The target is the PTS sugar transporter subunit IIB from Aerococcus christensenii: MIHIILACAAGMSTSMLVTQMQKAAKTQEEEVSIRAISTSEIDHVVATEKVDLILLGPQVKYQEKTIKERVQSQGVPVAVIAMSDYGRMDGKAVLKAALQMIKG

The starting antibody Fv, numbered sequentially along each chain: VH: EVQLVESGGGLVQPGGSLRLSCAASGFTLSDYFMVWVRQAPGKGLEWVAFINPYGSSKYYADTMKGRFTISRDNSKNTLYLQMNSLRAEDTAVYYCTRIEDTHLALDVWGQGTLVTVSS VL: DIQMTQSPSSLSASVGDRVTITCSASSSVALVYWYQQKPGKSPKPWIYRDDSLESGVPSRFSGSGSGTDFTLTISSLQPEDFATYYCQHYGDTGLTFGQGTKVEIK

Backbone model:
């Protein structure tokens, strides 16, 4: 099972995007776990759970470099969700991009 | 057929409390984000509260924060709005509505329940 | 929070007229939704994701816009189009509605 974490300032629209990604995963029969956390939880989560990818909301793009450095020892890739995909709540596009980063 | 029916509205004095219910039929409430929206007489639509499918994440308009509580009982397929410290400006028709899971529009609305706050 | 301001607040037009309603955001937004409400009735979803018509919405309706400025256009106003139209946005911590635009027959 692939484990994807969305990290942002924990908001209403992020919760909606996660649900759209979960719907896309079910339709494509992908075995993925997708959930949102705040950026402050990242260190704890990557230390205690399996994480295959961290996706950052565009509002926290300014933290990308710092977050990559903090999780580098665990080998967890970090990427920022495209502004257009996030704003449109395009769960299918976000999931597709995430799986391409994980699989190859 | 998908339906939402609000109940529990009525006349209440300022400072009073009221609990609204929203009964869902034709769909499983726990699959959906749910919203309360109100409309004062002759006025526009105003968002009140939002709750995720599990009830673990809730958001409120600033003027309702601390006074109103959205909740859900998924075993009864029912959404609630607990309203405390009511004020005259809370007088409105209260609608429950659902966020459709594909297009994200507020697609199903109840007929509304009137809350009147008057001394 | 982002404010959504509709213009005009009300308008009168004749059957057959082209009607344009605008919704302006206080800062850039990605998506806008539109609702139709007739007197004494609950709102109905009308246009989703800026420009997509809900099922059953006549093709004379269209939505457009990006950034801060969004429009709902009725190409040829019909008697059944008299209603109040609301724009709506999903923000980070809440939903925002415009104040509404009432469309009346002249």
């Amino acid at each position: 099972m692939i484990h994807i974490i969305l990290a942002c300032a924990a908001g209403m629209s992020t919760s909606m995007l996660v649900t759209q990604m979960q719907k896309a995963a079910k339709t494509q029969e992908e075995e993925v776990s997708i959930r949102a956390i705040s950026t402050s939880e990242i260190d704890h989560v990557v230390a205690t759970e399996k994480v295959d990818l961290i996706l950052l909301g565009p509002q926290v793009k300014y933290q990308e470099k710092t977050i990559k450095e903090r999780v580098q020892s665990q080998g967890v890739p970090v990427a920022v969700i495209a502004m257009s995909d996030y704003g449109r709540m395009d769960g299918k596009a976000v999931l597709k991009a995430a799986l391409q980063m994980i699989k190859g | 057929e998908v339906q939402l029916v609000e109940s529990g509205g009525g006349l209440v004095q300022p400072g009073g409390s009221l609990r609204l219910s929203c009964a869902a039929s034709g769909f499983t409430l726990s699959d959906y984000f749910m919203v309360w929206v109100r409309q004062a007489p002759g006025k526009g639509l105003e968002w009140v509260a939002f709750i995720n499918p599990y009830g673990s994440s809730k958001y409120y308009a600033d003027t309702m924060k601390g006074r109103f509580t959205i909740s859900r009982d998924n075993s009864k397929n029912t959404l609630y709005l607990q309203m405390n410290s009511l004020r005259a400006e809370d007088t409105a028709v209260y609608y429950c509505t659902r966020i459709e899971d594909t297009h994200l529009a507020l697609d199903v609305w109840g007929q509304g329940t009137l809350v009147t706050v008057s001394s | 929070d982002i404010q959504m301001t509709q213009s005009p607040s009300s308008l009168s037009a004749s059957v057959g007229d082209r009607v344009t309603i605008t919704c302006s955001a206080s800062s850039s937004v990605a998506l806008v939704y539109w609702y139709q409400q007739k007197p004494g009735k609950s709102p109905k979803p009308w246009i989703y994701r800026d420009d997509s018509l809900e099922s059953g919405v006549p093709s004379r309706f269209s939505g457009s816009g990006s950034g801060t400025d969004f429009t709902l256009t009725i190409s040829s106003l019909q008697p059944e189009d008299f209603a109040t139209y609301y724009c709506q946005h999903y923000g980070d911590t809440g939903l925002t509605f415009g104040q509404g635009t009432k469309v009346e027959i002249k």

All structures and changes in binding described here were computed, not measured.

The first mutant combined heavy-chain Tyr59→Ile with light-chain Arg49→Leu and ranked worse than the starting design. Ile59 still lay against target Gly11 and Met12 but lacked the tyrosine's hydrogen bond to the Ala10 backbone. Leu49 removed a positive charge near target Arg88, yet also gave up a hydrogen bond to that residue's backbone. Either loss may have contributed.

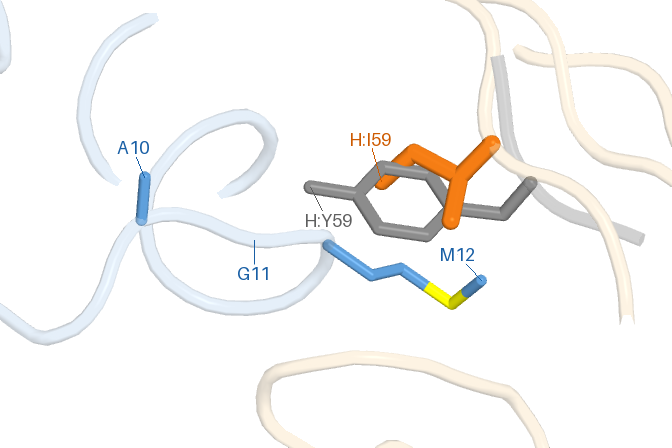
Heavy-chain Tyr59→Ile beside target Ala10, Gly11 and Met12, with the old side chain gray, the new one orange and target residues blue. Only one of the repeated predictions is pictured each time, with dashes for its possible hydrogen bonds; the text counts only contacts that most of the models share.

Heavy-chain Asn52→Tyr with light-chain Ala30→Gln gave a far poorer predicted binder. Asn52 had grazed target Ser15, and Ala30 had rested on target Gly87. Both replacements were larger, but the mutant could not be placed reliably on the target, so the cause remained unclear.

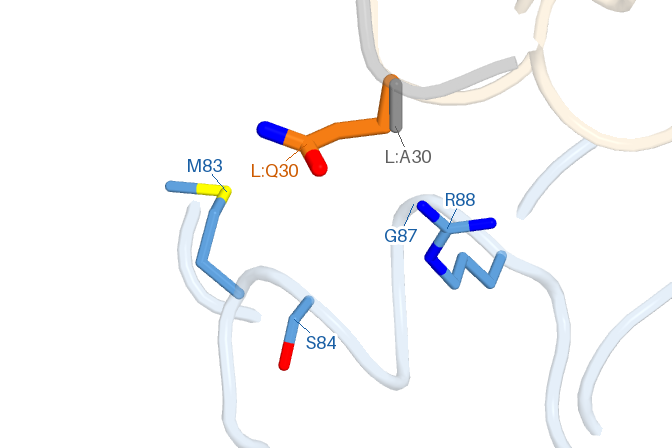
Light-chain Ala30→Gln near target Met83, Ser84, Gly87 and Arg88.

Heavy-chain Phe50→Gln and Leu104→Arg together ranked far worse. Phe50 had covered target Met12 and Met16, while Leu104 had nestled against Met16, Gln20 and Met89. No dependable binding geometry emerged, plausibly because polar and charged groups suited this methionine-rich surface poorly.

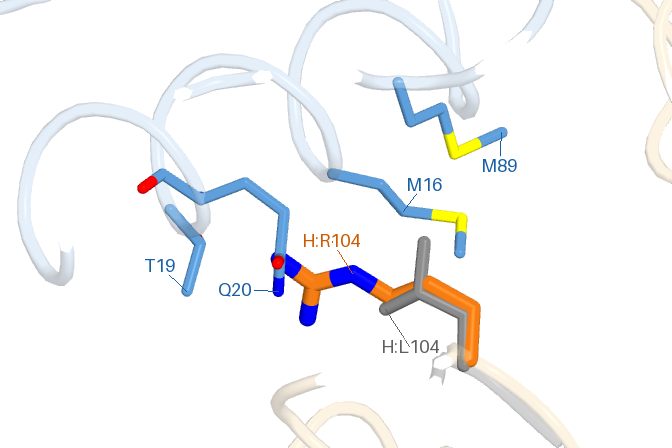
Heavy-chain Leu104→Arg, laid onto the earlier design's pose, with target Met16, Thr19, Gln20 and Met89.

Heavy-chain Thr102→Asp plus light-chain Asp92→Glu left predicted binding about the same. Position 102, in CDR-H3, lost its hydrogen bond to target Lys23. In CDR-L3, Glu92 kept the hydrogen bonds to the target's Met12 backbone and Gln59, dropped the one to Ser13, and laid its longer side chain against Gln59. The starting design remained the running best.

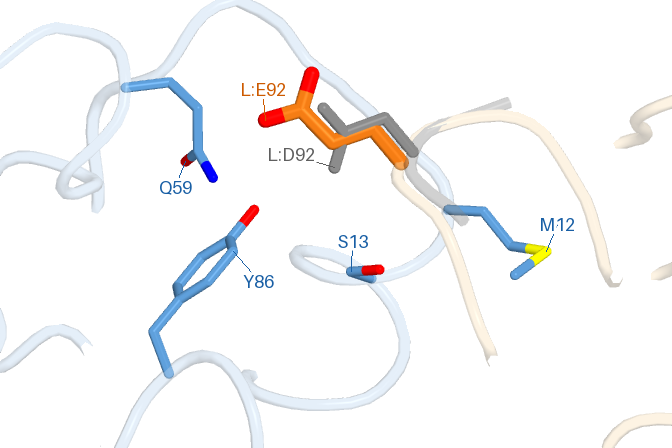
Light-chain Asp92→Glu among target Met12, Ser13, Gln59 and Tyr86.

Paired instead with heavy-chain Ala105→Gly, light-chain Asp92→Glu gave a better predicted binder, which became the running best. Glu92 again added packing against target Gln59, while neither residue at 105 held a lasting target contact. Glycine may have helped CDR-H3 settle, but neither mutation was tested alone.

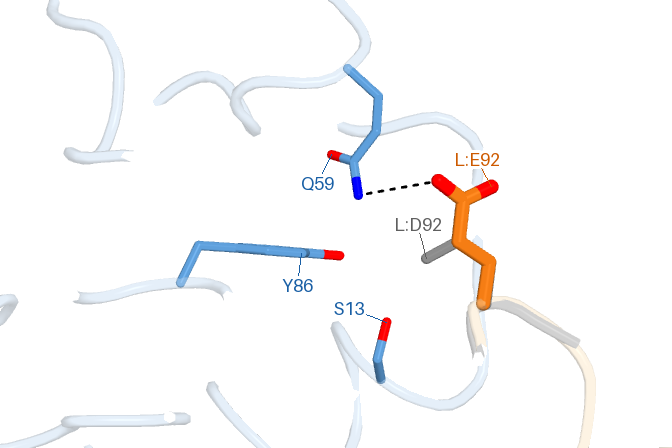
Light-chain Asp92→Glu with target Ser13, Gln59 and Tyr86.

Light-chain Leu95→Lys was predicted to diminish binding sharply. The leucine had pressed against target Met12, whereas the lysine found no stable partner, and light-chain Glu92 lost its hydrogen bond to target Gln59. This single mutation suggested that Met12 needed a hydrophobic neighbour here and tolerated a charge badly.

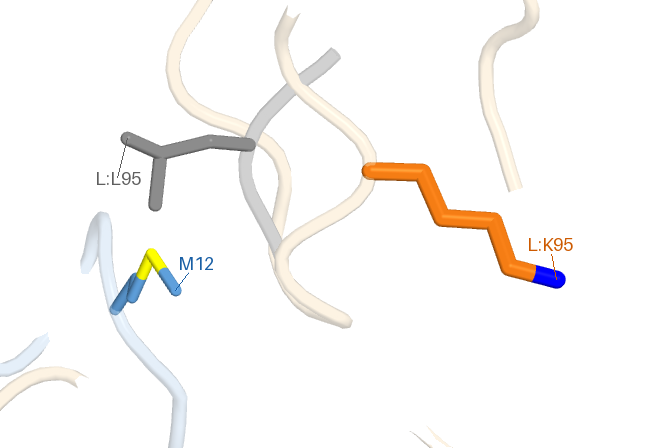
Light-chain Leu95→Lys beside target Met12.

The mutant carrying heavy-chain Phe33→Ile and light-chain Tyr90→Val ranked worse. Ile33 retained target Met16 and Thr19 but no longer reached Ser15. Val90 kept Met16 while losing Met12 and Met89. Both replacements were hydrophobic, so the breadth of the aromatic rings probably mattered at one or both sites.

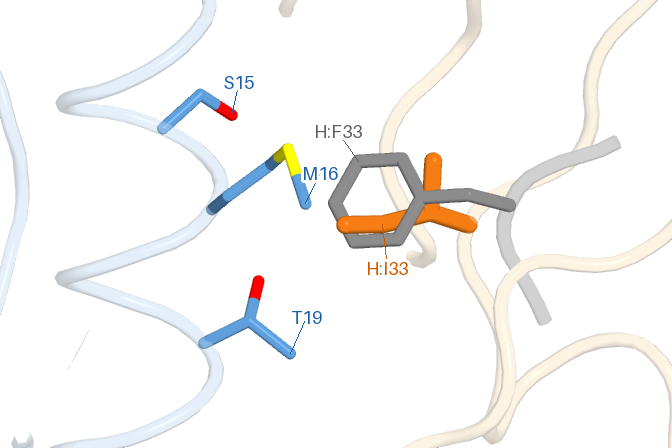
Heavy-chain Phe33→Ile against target Ser15, Met16 and Thr19.

Light-chain Ala30→Phe, in CDR-L1, was predicted to boost binding and was carried forward. Alanine had packed only against target Gly87. The ring spread over Met83, Ser84, Gly87 and Arg88, and the backbone hydrogen bond to Arg88 survived. Having no side chain, Gly87 probably left room for a flat ring to lie along this helix.

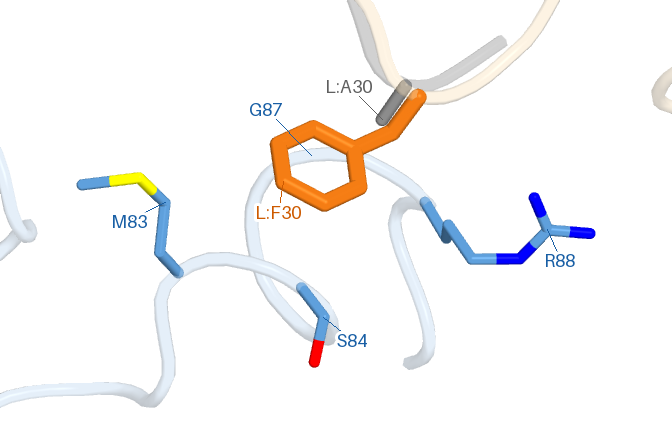
Light-chain Ala30→Phe against target Met83, Ser84, Gly87 and Arg88.

Heavy-chain Tyr59→Gln with light-chain Leu95→Asn ranked far worse than the running best. Tyr59 had packed against target Gly11 and Met12 and hydrogen-bonded to their backbone, but glutamine only brushed them. Asn95 lost Met12, as lysine had. Stripping cover from Met12 was a likely cause, though the share of each mutation was unknown.

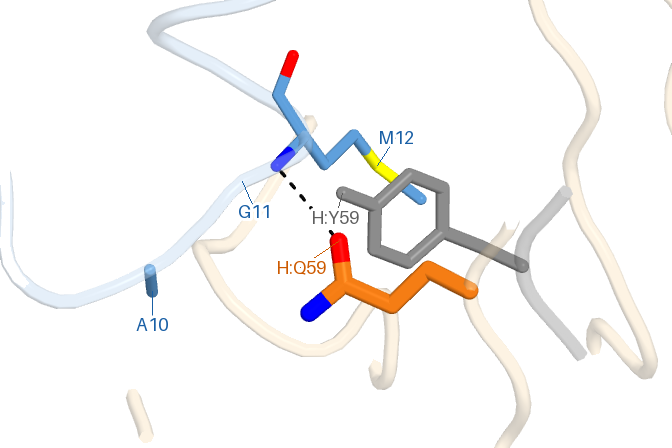
Heavy-chain Tyr59→Gln near target Ala10, Gly11 and Met12.

Heavy-chain Tyr54→Ser and light-chain Thr93→Asn produced a better predicted binder and the new running best. Position 54 had no persistent target contact before or after. Thr93 had only skimmed target Met12, whereas the asparagine hydrogen-bonded to its backbone, although light-chain Gly91 lost a bond to target Ser13. The new bond offered a plausible explanation, but an indirect effect of Ser54 could not be excluded.

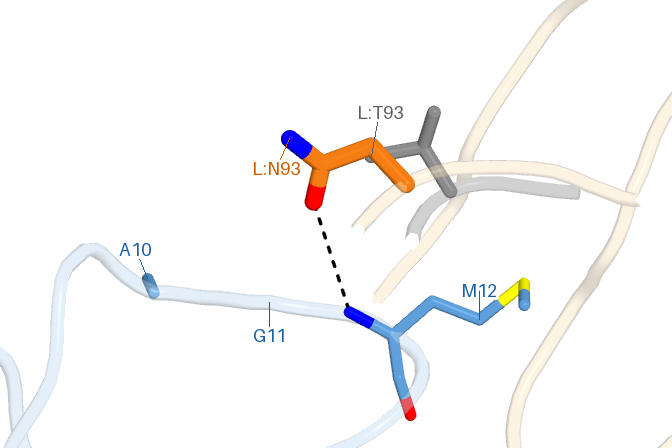
Light-chain Thr93→Asn beside target Ala10, Gly11 and Met12.

Light-chain Leu31→Phe ranked far worse. The ring added target Gly87 to the leucine's contact with Arg88, but the heavy chain's grip shifted: Asp101 lost its salt bridge to target Lys23, Thr102 its hydrogen bond to the same lysine, and Phe33 its contact with Ser15. The extra bulk seemed to have displaced the antibody, and new contacts elsewhere did not compensate.

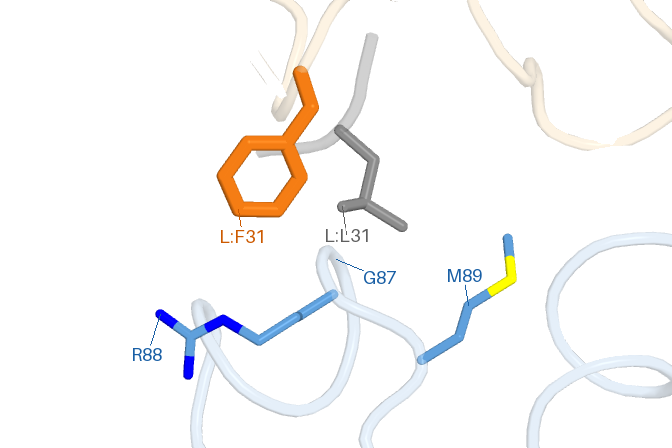
Light-chain Leu31→Phe near target Gly87, Arg88 and Met89.

Heavy-chain Ser56→Arg with light-chain Asp50→Asn ranked about level and was not kept. Neither residue at 56 engaged the target steadily. Asn50 gave up the salt bridge to target Arg88, and light-chain Phe30 and Tyr90 lost a backbone bond to Arg88 and a contact with Met89, respectively. The contacts did not explain why this cost so little.

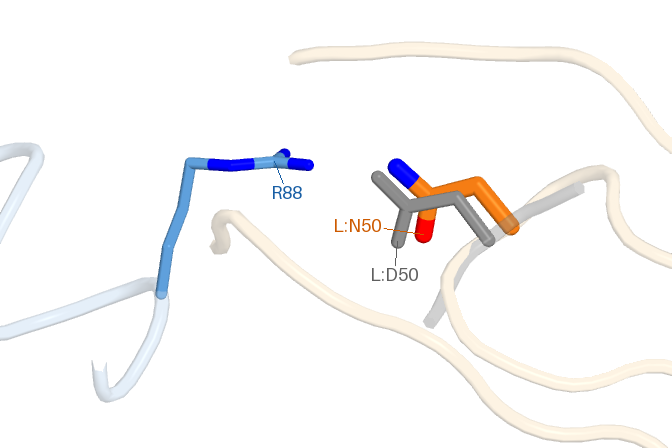
Light-chain Asp50→Asn beside target Arg88.

Light-chain Gly94→Ser made no appreciable difference to predicted binding and was left behind. Both residues sat at the fringe of target Met12. Neighbouring light-chain Leu95 lost its packing on Met12, hinting that the earlier penalty for lysine there involved more than a missing contact.

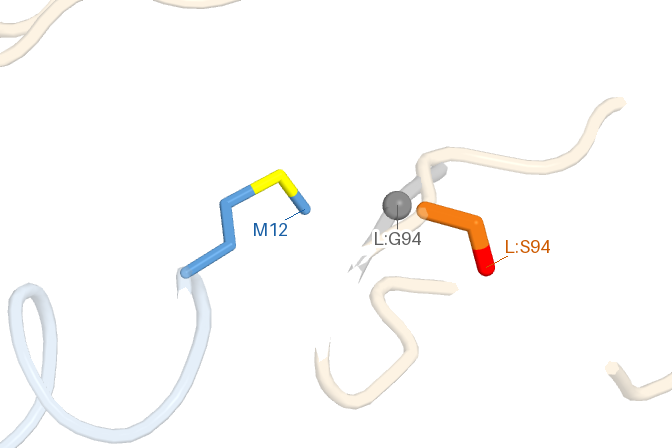
Light-chain Gly94→Ser near target Met12.

With heavy-chain Ser57→Asp, the ranking held steady and the running best stood. The aspartate formed a hydrogen bond to target Ser15 that serine had not, but a bond at the edge of an interface may gain little over bonds to water.

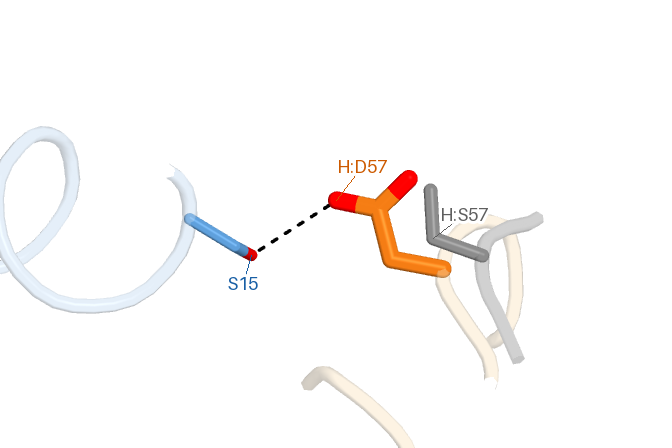
Heavy-chain Ser57→Asp beside target Ser15.

Heavy-chain Ser57→Asp together with Glu100→Asp also ranked about the same. The bond to target Ser15 reappeared, and position 100 made no consistent contact with either acidic side chain. Neither mutation was retained.

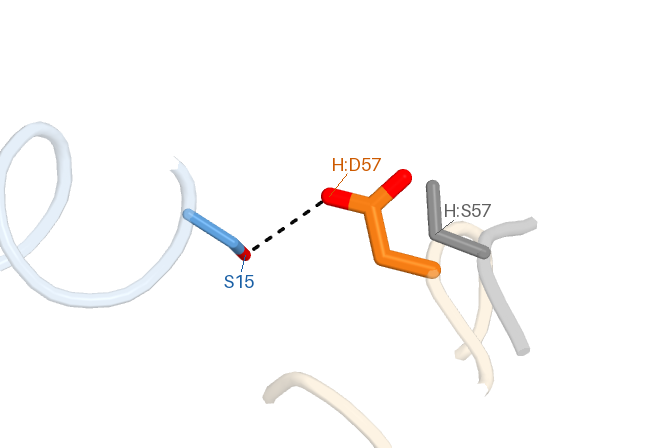
Heavy-chain Ser57→Asp with target Ser15, in the mutant that also carried Glu100→Asp.

Heavy-chain Thr102→Asp and His103→Asn left predicted binding essentially unchanged and were not adopted. This time Asp102 formed a salt bridge with target Lys23 in place of the threonine's hydrogen bond, while position 103 remained unengaged. Heavy-chain Asp101 already paired with that lysine, so another acid may have had little to add.

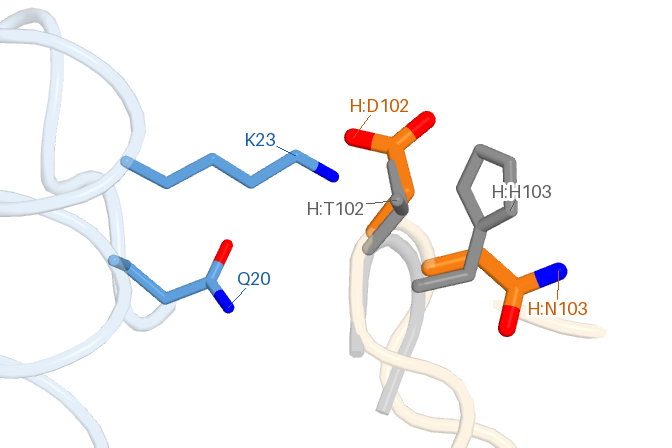
Heavy-chain Thr102→Asp and His103→Asn near target Gln20 and Lys23.

The best design overall carried heavy-chain Tyr54→Ser and Ala105→Gly with light-chain Ala30→Phe, Asp92→Glu and Thr93→Asn. It was a far better predicted binder than the start, with a confidently modelled interface.

Its sequence was: VH: EVQLVESGGGLVQPGGSLRLSCAASGFTLSDYFMVWVRQAPGKGLEWVAFINPSGSSKYYADTMKGRFTISRDNSKNTLYLQMNSLRAEDTAVYYCTRIEDTHLGLDVWGQGTLVTVSS VL: DIQMTQSPSSLSASVGDRVTITCSASSSVFLVYWYQQKPGKSPKPWIYRDDSLESGVPSRFSGSGSGTDFTLTISSLQPEDFATYYCQHYGENGLTFGQGTKVEIK

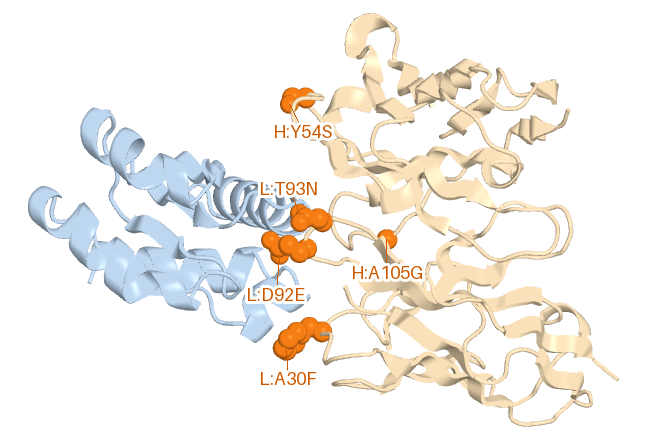
The final complex, with the target pale blue, the binder pale orange and side chains that differ from the start as orange spheres.

The predictions favored, above all, hydrophobic cover for target Met12, Met16 and Met89. This came from aromatic rings at heavy-chain 33, 50 and 59 and light-chain 90, and aliphatic side chains at heavy-chain 99 and 104 and light-chain 95. Every mutant that put smaller or polar residues in these positions ranked worse, although only light-chain Leu95→Lys was tested alone. Along the target helix from Met83 to Arg88, the predictions favored phenylalanine at light-chain 30 but leucine over phenylalanine at 31.

Around that core, the favored design used light-chain Glu92 and Asn93 to hydrogen-bond to the target's Met12 backbone, with Glu92 also reaching Ser13 and Tyr86. Heavy-chain Asp101 and Thr102 held target Lys23, and light-chain Arg49 and Asp50 met target Arg88, though the Asp50 salt bridge appeared dispensable. Extra acids facing Ser15 or Lys23 brought no predicted gain. The changes to avoid were polar or charged groups against the methionines, loss of the aromatic rings, and added bulk at light-chain 31.